Target, an EAL domain-containing protein from Leuconostoc: MTEHHEQLGVIKDFYFVMQPVVKISGKQKDKIAFYEILLRSKKTRQFPGEIFFDLIKSQSGNQIVLSFFEKQLKEILQENPCTKLSINFEIIQFKSPQTHEFFERMHTWAPNIIVELTERSYATNGSNYLLDAVKKIKKWGIEFLLMILVQVGIPCHTYRTMSI

Starting design, a 92-residue minibinder: MSEEVREVLRSYEDELGADFVKYVEDSIRLYKELAKLFGEYKYLLVVFTLPNGYIIDVFFESLTSDSAIVDVEVAIKKGDSVRRIVFIENLS

Predicted starting complex, target first:
Amino acid sequence: MTEHHEQLGVIKDFYFVMQPVVKISGKQKDKIAFYEILLRSKKTRQFPGEIFFDLIKSQSGNQIVLSFFEKQLKEILQENPCTKLSINFEIIQFKSPQTHEFFERMHTWAPNIIVELTERSYATNGSNYLLDAVKKIKKWGIEFLLMILVQVGIPCHTYRTMSI
Amino acid sequence: MSEEVREVLRSYEDELGADFVKYVEDSIRLYKELAKLFGEYKYLLVVFTLPNGYIIDVFFESLTSDSAIVDVEVAIKKGDSVRRIVFIENLS
Repeated sequence: MTEHHEQLGVIKDFYFVMQPVVKISGKQKDKIAFYEILLRSKKTRQFPGEIFFDLIKSQSGNQIVLSFFEKQLKEILQENPCTKLSINFEIIQFKSPQTHEFFERMHTWAPNIIVELTERSYATNGSNYLLDAVKKIKKWGIEFLLMILVQVGIPCHTYRTMSI
Repeated sequence: MSEEVREVLRSYEDELGADFVKYVEDSIRLYKELAKLFGEYKYLLVVFTLPNGYIIDVFFESLTSDSAIVDVEVAIKKGDSVRRIVFIENLS
């Protein structure tokens, strides 16, 4: 109750910016132009990482984030129906059935959506449920971009443990 | 990976370290595994953060519906400087 009410208050501080992504190497004439959707705080104008990650850890917080995403993305795509957008998701969000339901509600926009996943930890214990979710979502025509962060000079456990 | 591409990448090893070609080859191997697992896979980005301040992006985009032909862009970044090596890989 109190946590949910507080979460609704913090989501009002969120907004999206759109950053164009253009591949400029040798084939730039043929490259897909899309916009990366970036989450920002109205107070700081920066990515509100601590608040965002705290929200998505809970079922209620993740649902509030997803409702915000859905509203914002629909507004953008209704005004720009030929635009392709990449949206950042965390792997932990795919443990939640609300995330699957979000993609079901958004599937009519599938040709316009790229899901960007960032591997930020060595957590590979969810690969089976993520694989099933990815396969289902890809059947709707939603593309995935997996971003893998490797810090050199420490064992590359993320790179080696991402056997899918 | 063709020997011509490997030679170009090797020319950066004095600057980036002896494992630079291995980072690119490991990324190609990962992409091949993803394409095999899903039957089709459009995009992969692998980002290597080096202790000497370089960041290496290895970006993949499939050019065919079976993901057997893929565009590979290696971006070598430090500060405002970006250098790119672009090649096509056949994973068949």

The site centred on the target's largely hydrophobic stretch from Phe144 to Val152, which paired backbone to backbone with the binder's first strand. The binder's second helix lay against target Leu131 and Val134, and its other strands reached target Lys23, Ile24 and Ser25. All structures and binding effects described here are model predictions, not experimental findings.

In the first trial, Glu40→Ser was predicted to enhance affinity. The glutamate, in a binder loop, had sat close to the like-charged target Glu143, whereas the serine only grazed target Lys138. Relief of charge repulsion may have helped in this version of the loop. The mutation was kept.

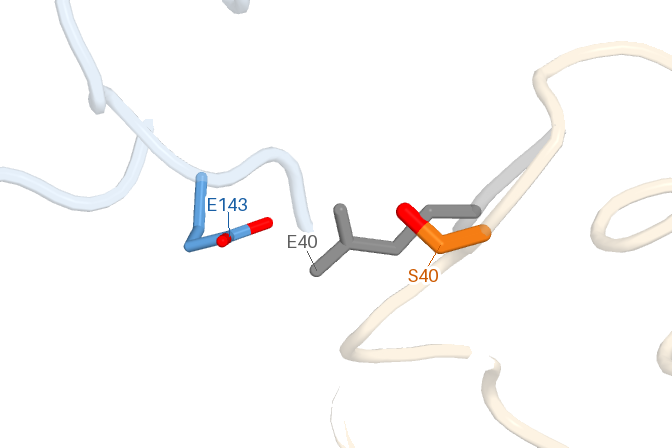
Glu40→Ser near target Glu143, with the old side chain in gray, the new one in orange and target residues in blue. Each close-up shows one of several predicted models, with close polar atoms joined by dashes; the description keeps to bonds found in a majority of the models.

Phe38→Lys likely made the binder much looser than the best design so far. From the second helix, the phenylalanine had packed against target Leu131, Val134, Lys135 and Lys138. The lysine only brushed Leu131 and Lys138, and the binder shifted on the target. A positive charge probably suited this patch of nonpolar side chains and lysines poorly, and the mutation was discarded.

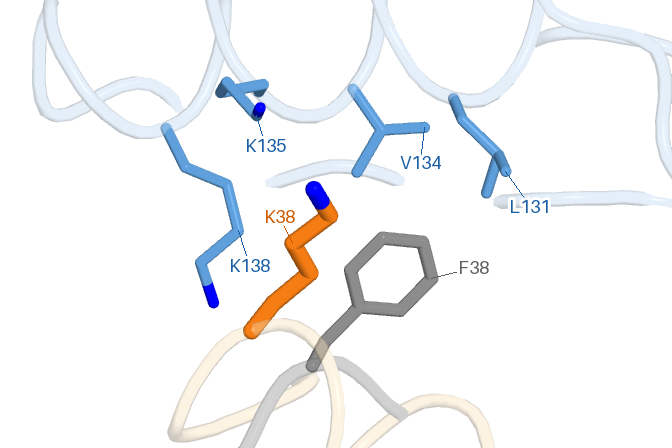
Phe38→Lys with target Leu131, Val134, Lys135 and Lys138.

With Glu33→Gln/Lys42→Ala/Leu50→Ile, the predicted interface was worse, and the set was dropped. Binder position 33 made no steady contact either way, loop position 42 traded target Glu143 for Phe144, and strand position 50 stayed on target Val152. Binder Tyr41 also lost its hydrogen bond to the backbone of target Leu146. Removing a lysine beside a glutamate may have been costly, but no mutation was tested alone.

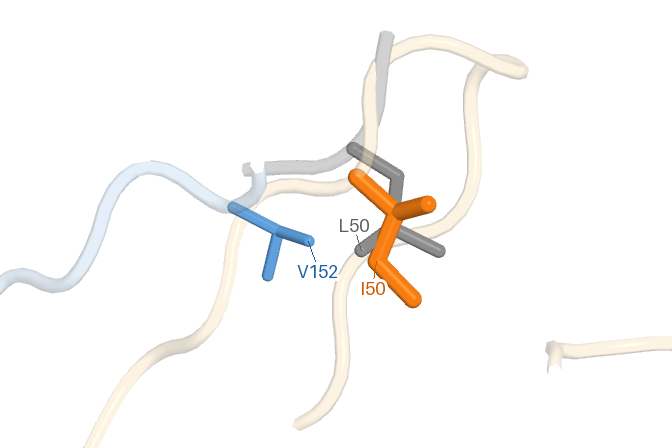
Leu50→Ile with target Val152.

Leu30→Ile/Tyr43→His/Val47→Phe appeared highly detrimental to binding in the model, which could no longer place the binder reliably. Binder Leu30 had lightly touched target Ile148, Tyr43 had packed against target Phe34, Ile114 and Leu145, and Val47 had paired with target Ile148 and Val150 while resting on Leu149. Added polarity or bulk in the paired strand might have been responsible, but no dependable structure was available to check this. The set was discarded.

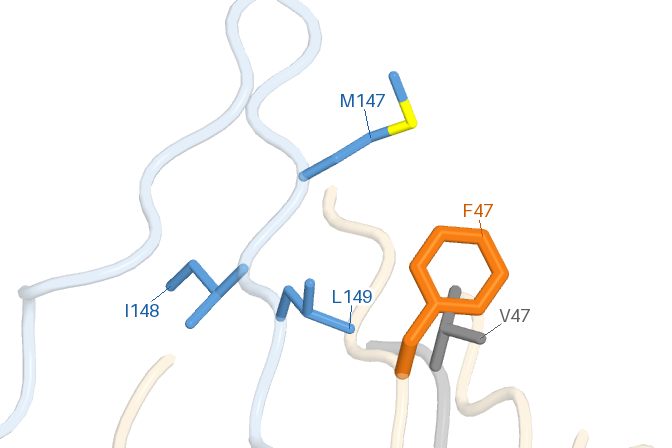
Val47→Phe with target Met147, Ile148 and Leu149.

With Val8→Ile/Tyr41→Phe/Phe48→Tyr, the binder was predicted to hold the target more tightly. Binder position 8, in the first helix, stayed clear of the target, and strand position 48 still packed on target Val150 and Val152. Loop position 41 lost its hydrogen bonds to the target backbone but remained against Phe144. Elsewhere, binder Phe38 gained packing on target Phe144 and a backbone hydrogen bond to Lys138, while binder Asp71 formed a salt bridge with target Lys23. Closer aromatic packing may have contributed, though credit could not be divided among the mutations. All three were carried forward.

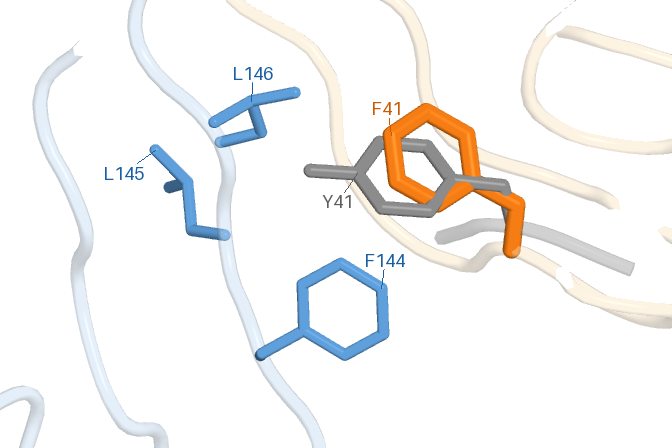
Tyr41→Phe with target Phe144, Leu145 and Leu146.

Phe38→Tyr/Tyr43→Phe/Leu50→Met was predicted to reduce affinity and was not kept. Binder Tyr38 retained target Leu131 and Val134 but lost Phe144 and the hydrogen bond to Lys138. Binder Phe43 no longer reached target Phe34, and Met50 still lay on target Val152. An added hydroxyl may have fitted the nonpolar surroundings of position 38 poorly, but its effect was not isolated.

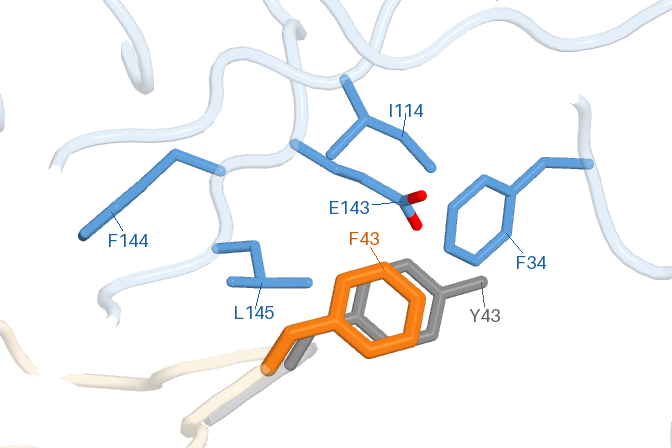
Tyr43→Phe with target Phe34, Ile114, Glu143, Phe144 and Leu145.

Leu34→Ala likely left the binder neither tighter nor looser. This leucine of the second helix had only skimmed target Leu146 and Ile148. Alanine made no steady contact, while binder Phe59 gained packing on target Lys23. The leucine seemed to add little to the interface, but it was left in place.

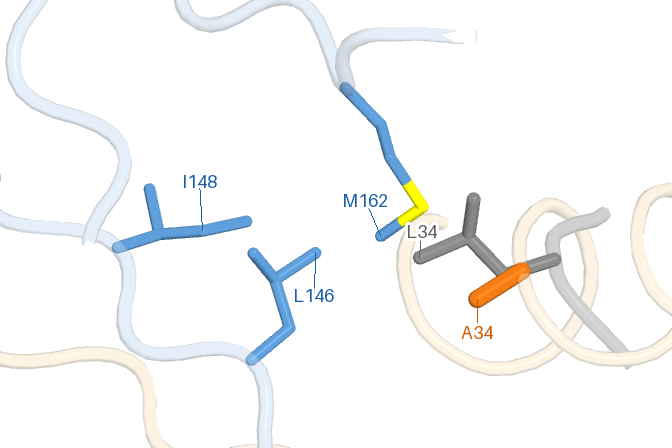
Leu34→Ala with target Leu146, Ile148 and Met162.

With Leu34→Val/Tyr43→Phe/Thr49→Trp, the predicted interface about equalled that of the best design so far, and the set was not adopted. Binder Val34 grazed target Leu146. Binder Phe43 lost target Phe34 but added backbone pairing with Phe144, and Trp49 kept its strand pairing while adding packing on target Leu149. Binder Phe38 again lost its contacts with target Phe144 and Lys138. Gains may have offset losses, so those lost contacts did not by themselves explain the earlier decline with Phe38→Tyr/Tyr43→Phe/Leu50→Met.

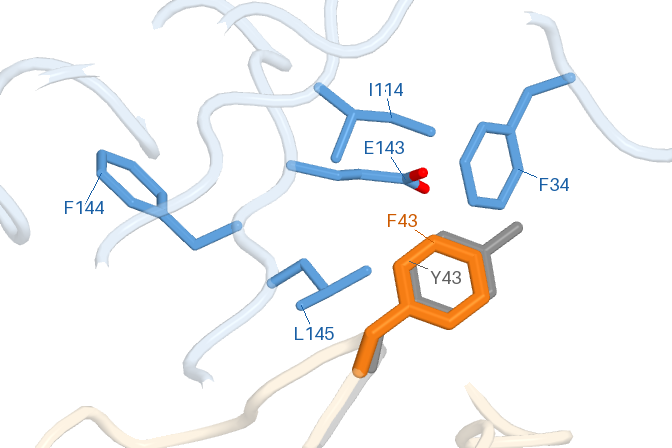
Tyr43→Phe with target Phe34, Ile114, Glu143, Phe144 and Leu145.

Glu61→Arg appeared inconsequential for predicted binding and was not retained. In the second strand, a salt bridge to target Lys23 gave way to glancing contacts with target Val21 through Ile24. Binder Asp71 also lost its bridge to Lys23 but gained a hydrogen bond to target Ser25. The bridges seemed dispensable, perhaps because charge pairs near solvent often yield little net benefit.

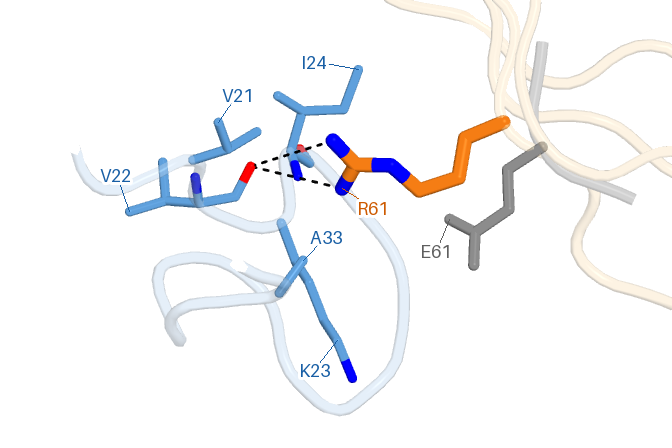
Glu61→Arg with target Val21, Val22, Lys23 and Ile24.

With Val86→Ala, the binder was predicted to bind more tightly, and the mutation was carried forward. This fourth-strand position switched from target Ser25 to Ile24. Binder Phe59 gained packing on target Lys23, and binder Asp71 a hydrogen bond to target Ser25. The smaller side chain may have let the sheet settle against this target loop. Each of the two added contacts had already appeared in a neutral trial, so neither seemed sufficient alone.

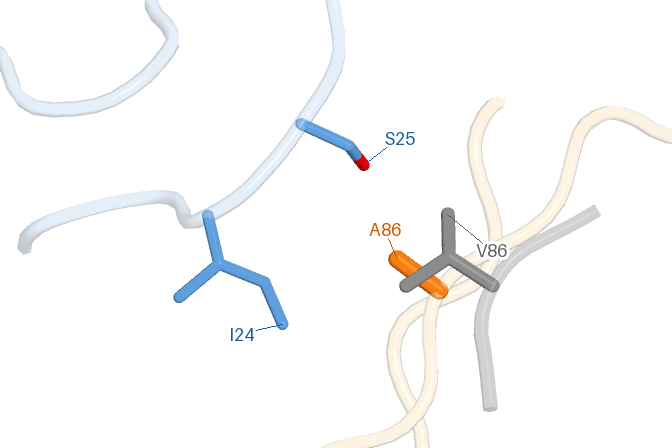
Val86→Ala with target Ile24 and Ser25.

Tyr23→Met/Leu44→Ile/Leu45→Trp was predicted to reduce affinity and was discarded. In the second helix, Met23 lost the tyrosine's contact with target Val152, and in the first strand, Ile44 only brushed target Leu146 and Ile148, where leucine had packed. Binder Trp45 reached target Leu145 and Ile164 as well as Met147, and Phe41 also gained contacts, but Phe38 lost target Phe144 and Lys138. The added packing apparently did not make up for the combined losses.

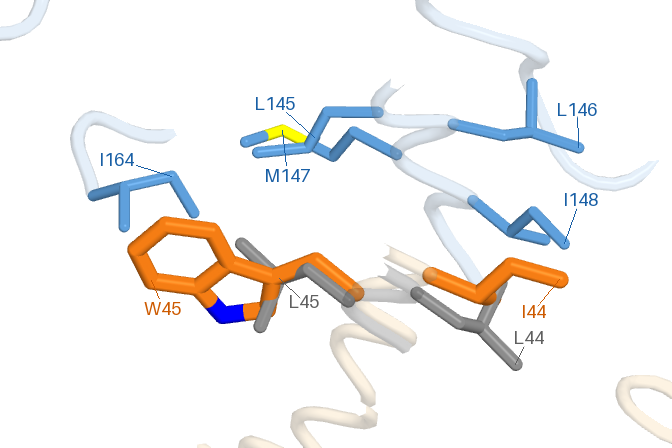
Leu45→Trp and Leu44→Ile with target Leu145, Leu146, Met147, Ile148 and Ile164.

Glu33→Asp/Ser40→Glu/Leu45→Met likely made the binder neither tighter nor looser, and the set was not kept. Binder Asp33 stayed off the target, and Met45 preserved the strand pairing and the packing on target Met147. The restored Glu40 kept the backbone hydrogen bond to target Lys138 that serine had by then formed, with no sign of its earlier approach to Glu143. Its cost may therefore have depended on the loop's position, or been masked by new contacts from binder Phe41 and Glu73.

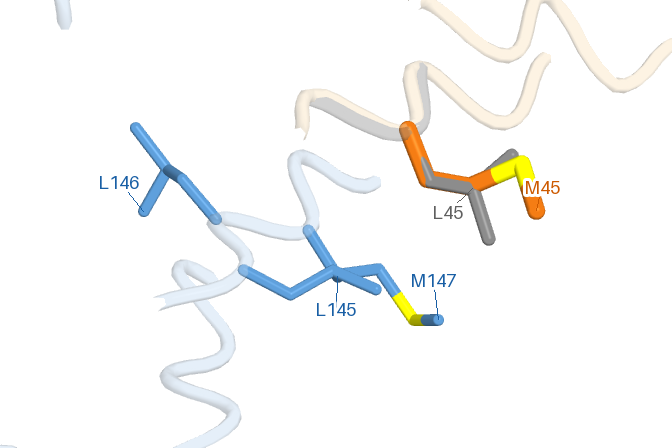
Leu45→Met with target Leu145, Leu146 and Met147.

With Pro51→Lys, the predicted interface was about as good as that of the best design so far. This loop position, just past the paired strand, moved from target Val152 to Gly153, and binder Glu73 gained packing on target Lys23. Lying at the rim probably let it tolerate a charge. The proline was retained.

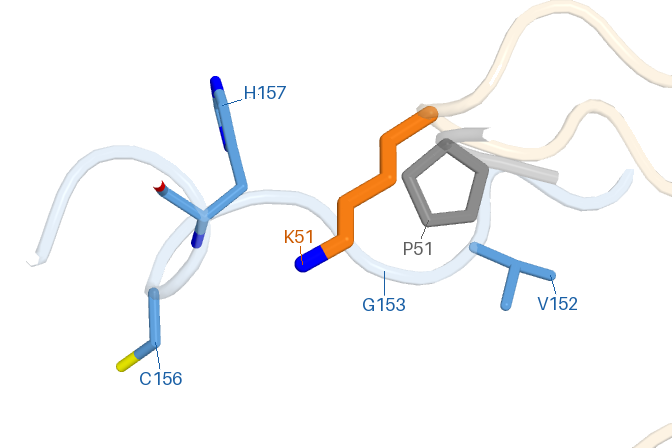
Pro51→Lys with target Val152, Gly153, Cys156 and His157.

Phe38→Lys, now made in the updated design, appeared detrimental to predicted binding and was discarded. The phenylalanine had packed against target Leu130, Leu131, Val134 and Phe144, whereas the lysine made no steady contact. Binder Leu37 also lost target Leu131, and binder Phe59 lost target Leu145. As before, the patch seemed to call for a nonpolar side chain.

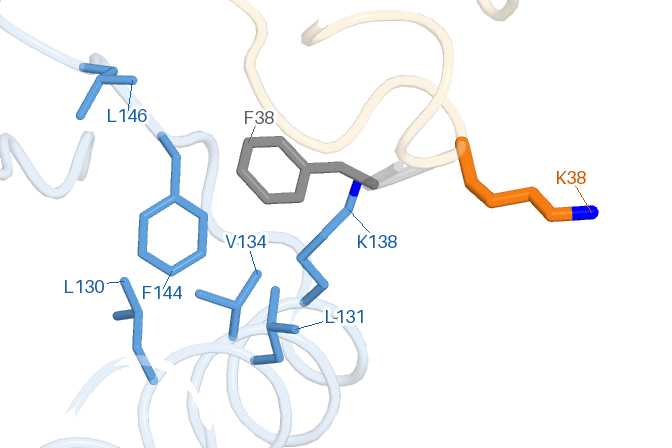
Phe38→Lys with target Leu130, Leu131, Val134, Lys138, Phe144 and Leu146.

With Tyr23→His/Phe38→Leu/Asp71→Glu, the binder was predicted to bind far less tightly, and the set was dropped. Binder His23 still touched target Val152, and Leu38 lost only target Leu130. In the third strand, Glu71 kept its bonds to target Lys23 and Ser25 but no longer packed on the serine, and binder Phe59 lost target Lys23. Smaller side chains at positions 23 and 38 may have packed less well, but these modest contact changes did not explain so large a decline.

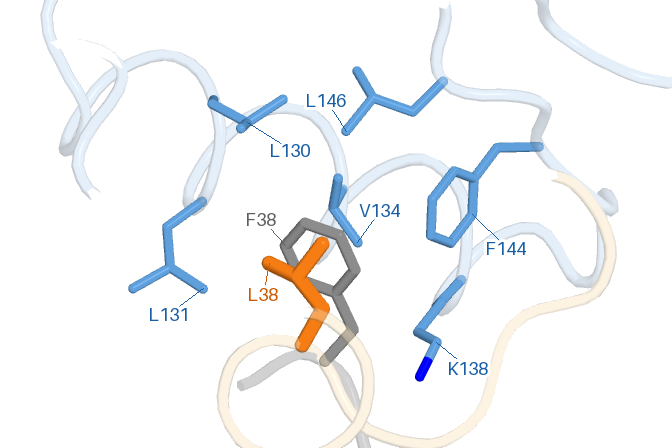
Phe38→Leu with target Leu130, Leu131, Val134, Lys138, Phe144 and Leu146.

The best design overall carried Val8→Ile/Glu40→Ser/Tyr41→Phe/Phe48→Tyr/Val86→Ala. It had a confidently modelled interface and was predicted to bind far better than the starting design.

Final design: MSEEVREILRSYEDELGADFVKYVEDSIRLYKELAKLFGSFKYLLVVYTLPNGYIIDVFFESLTSDSAIVDVEVAIKKGDSVRRIAFIENLS

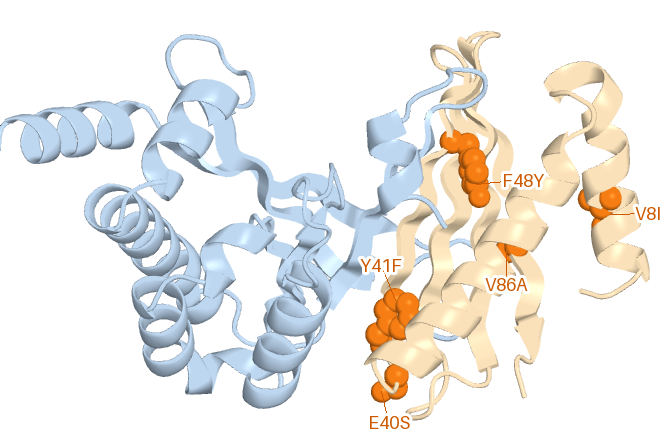
The whole final complex, with the target in pale blue, the binder in pale orange and side chains that differ from the start as orange spheres.

The predictions favored a binder whose residues 43 to 49 paired with the target's Leu146 to Val152 stretch and covered it and its surroundings with mostly hydrophobic side chains. The clearest preference was for phenylalanine at binder position 38, against target Leu130, Leu131, Val134 and Phe144. Lysine there was disfavored on its own, and tyrosine and leucine appeared only in sets predicted to bind less well. The predictions also favored a small alanine at binder position 86, beside target Ile24, and no acid at position 40 when it lay near target Glu143. Phenylalanine at binder position 41 and tyrosine at 48 were supported only as part of a group. Evidence from combined mutations likewise suggested keeping binder Tyr23, Lys42, Leu44, Val47 and Leu50, with an aromatic six-membered ring at 43. Binder positions 34, 51 and 61 tolerated the substitutions tried, and the salt bridges to target Lys23 appeared optional.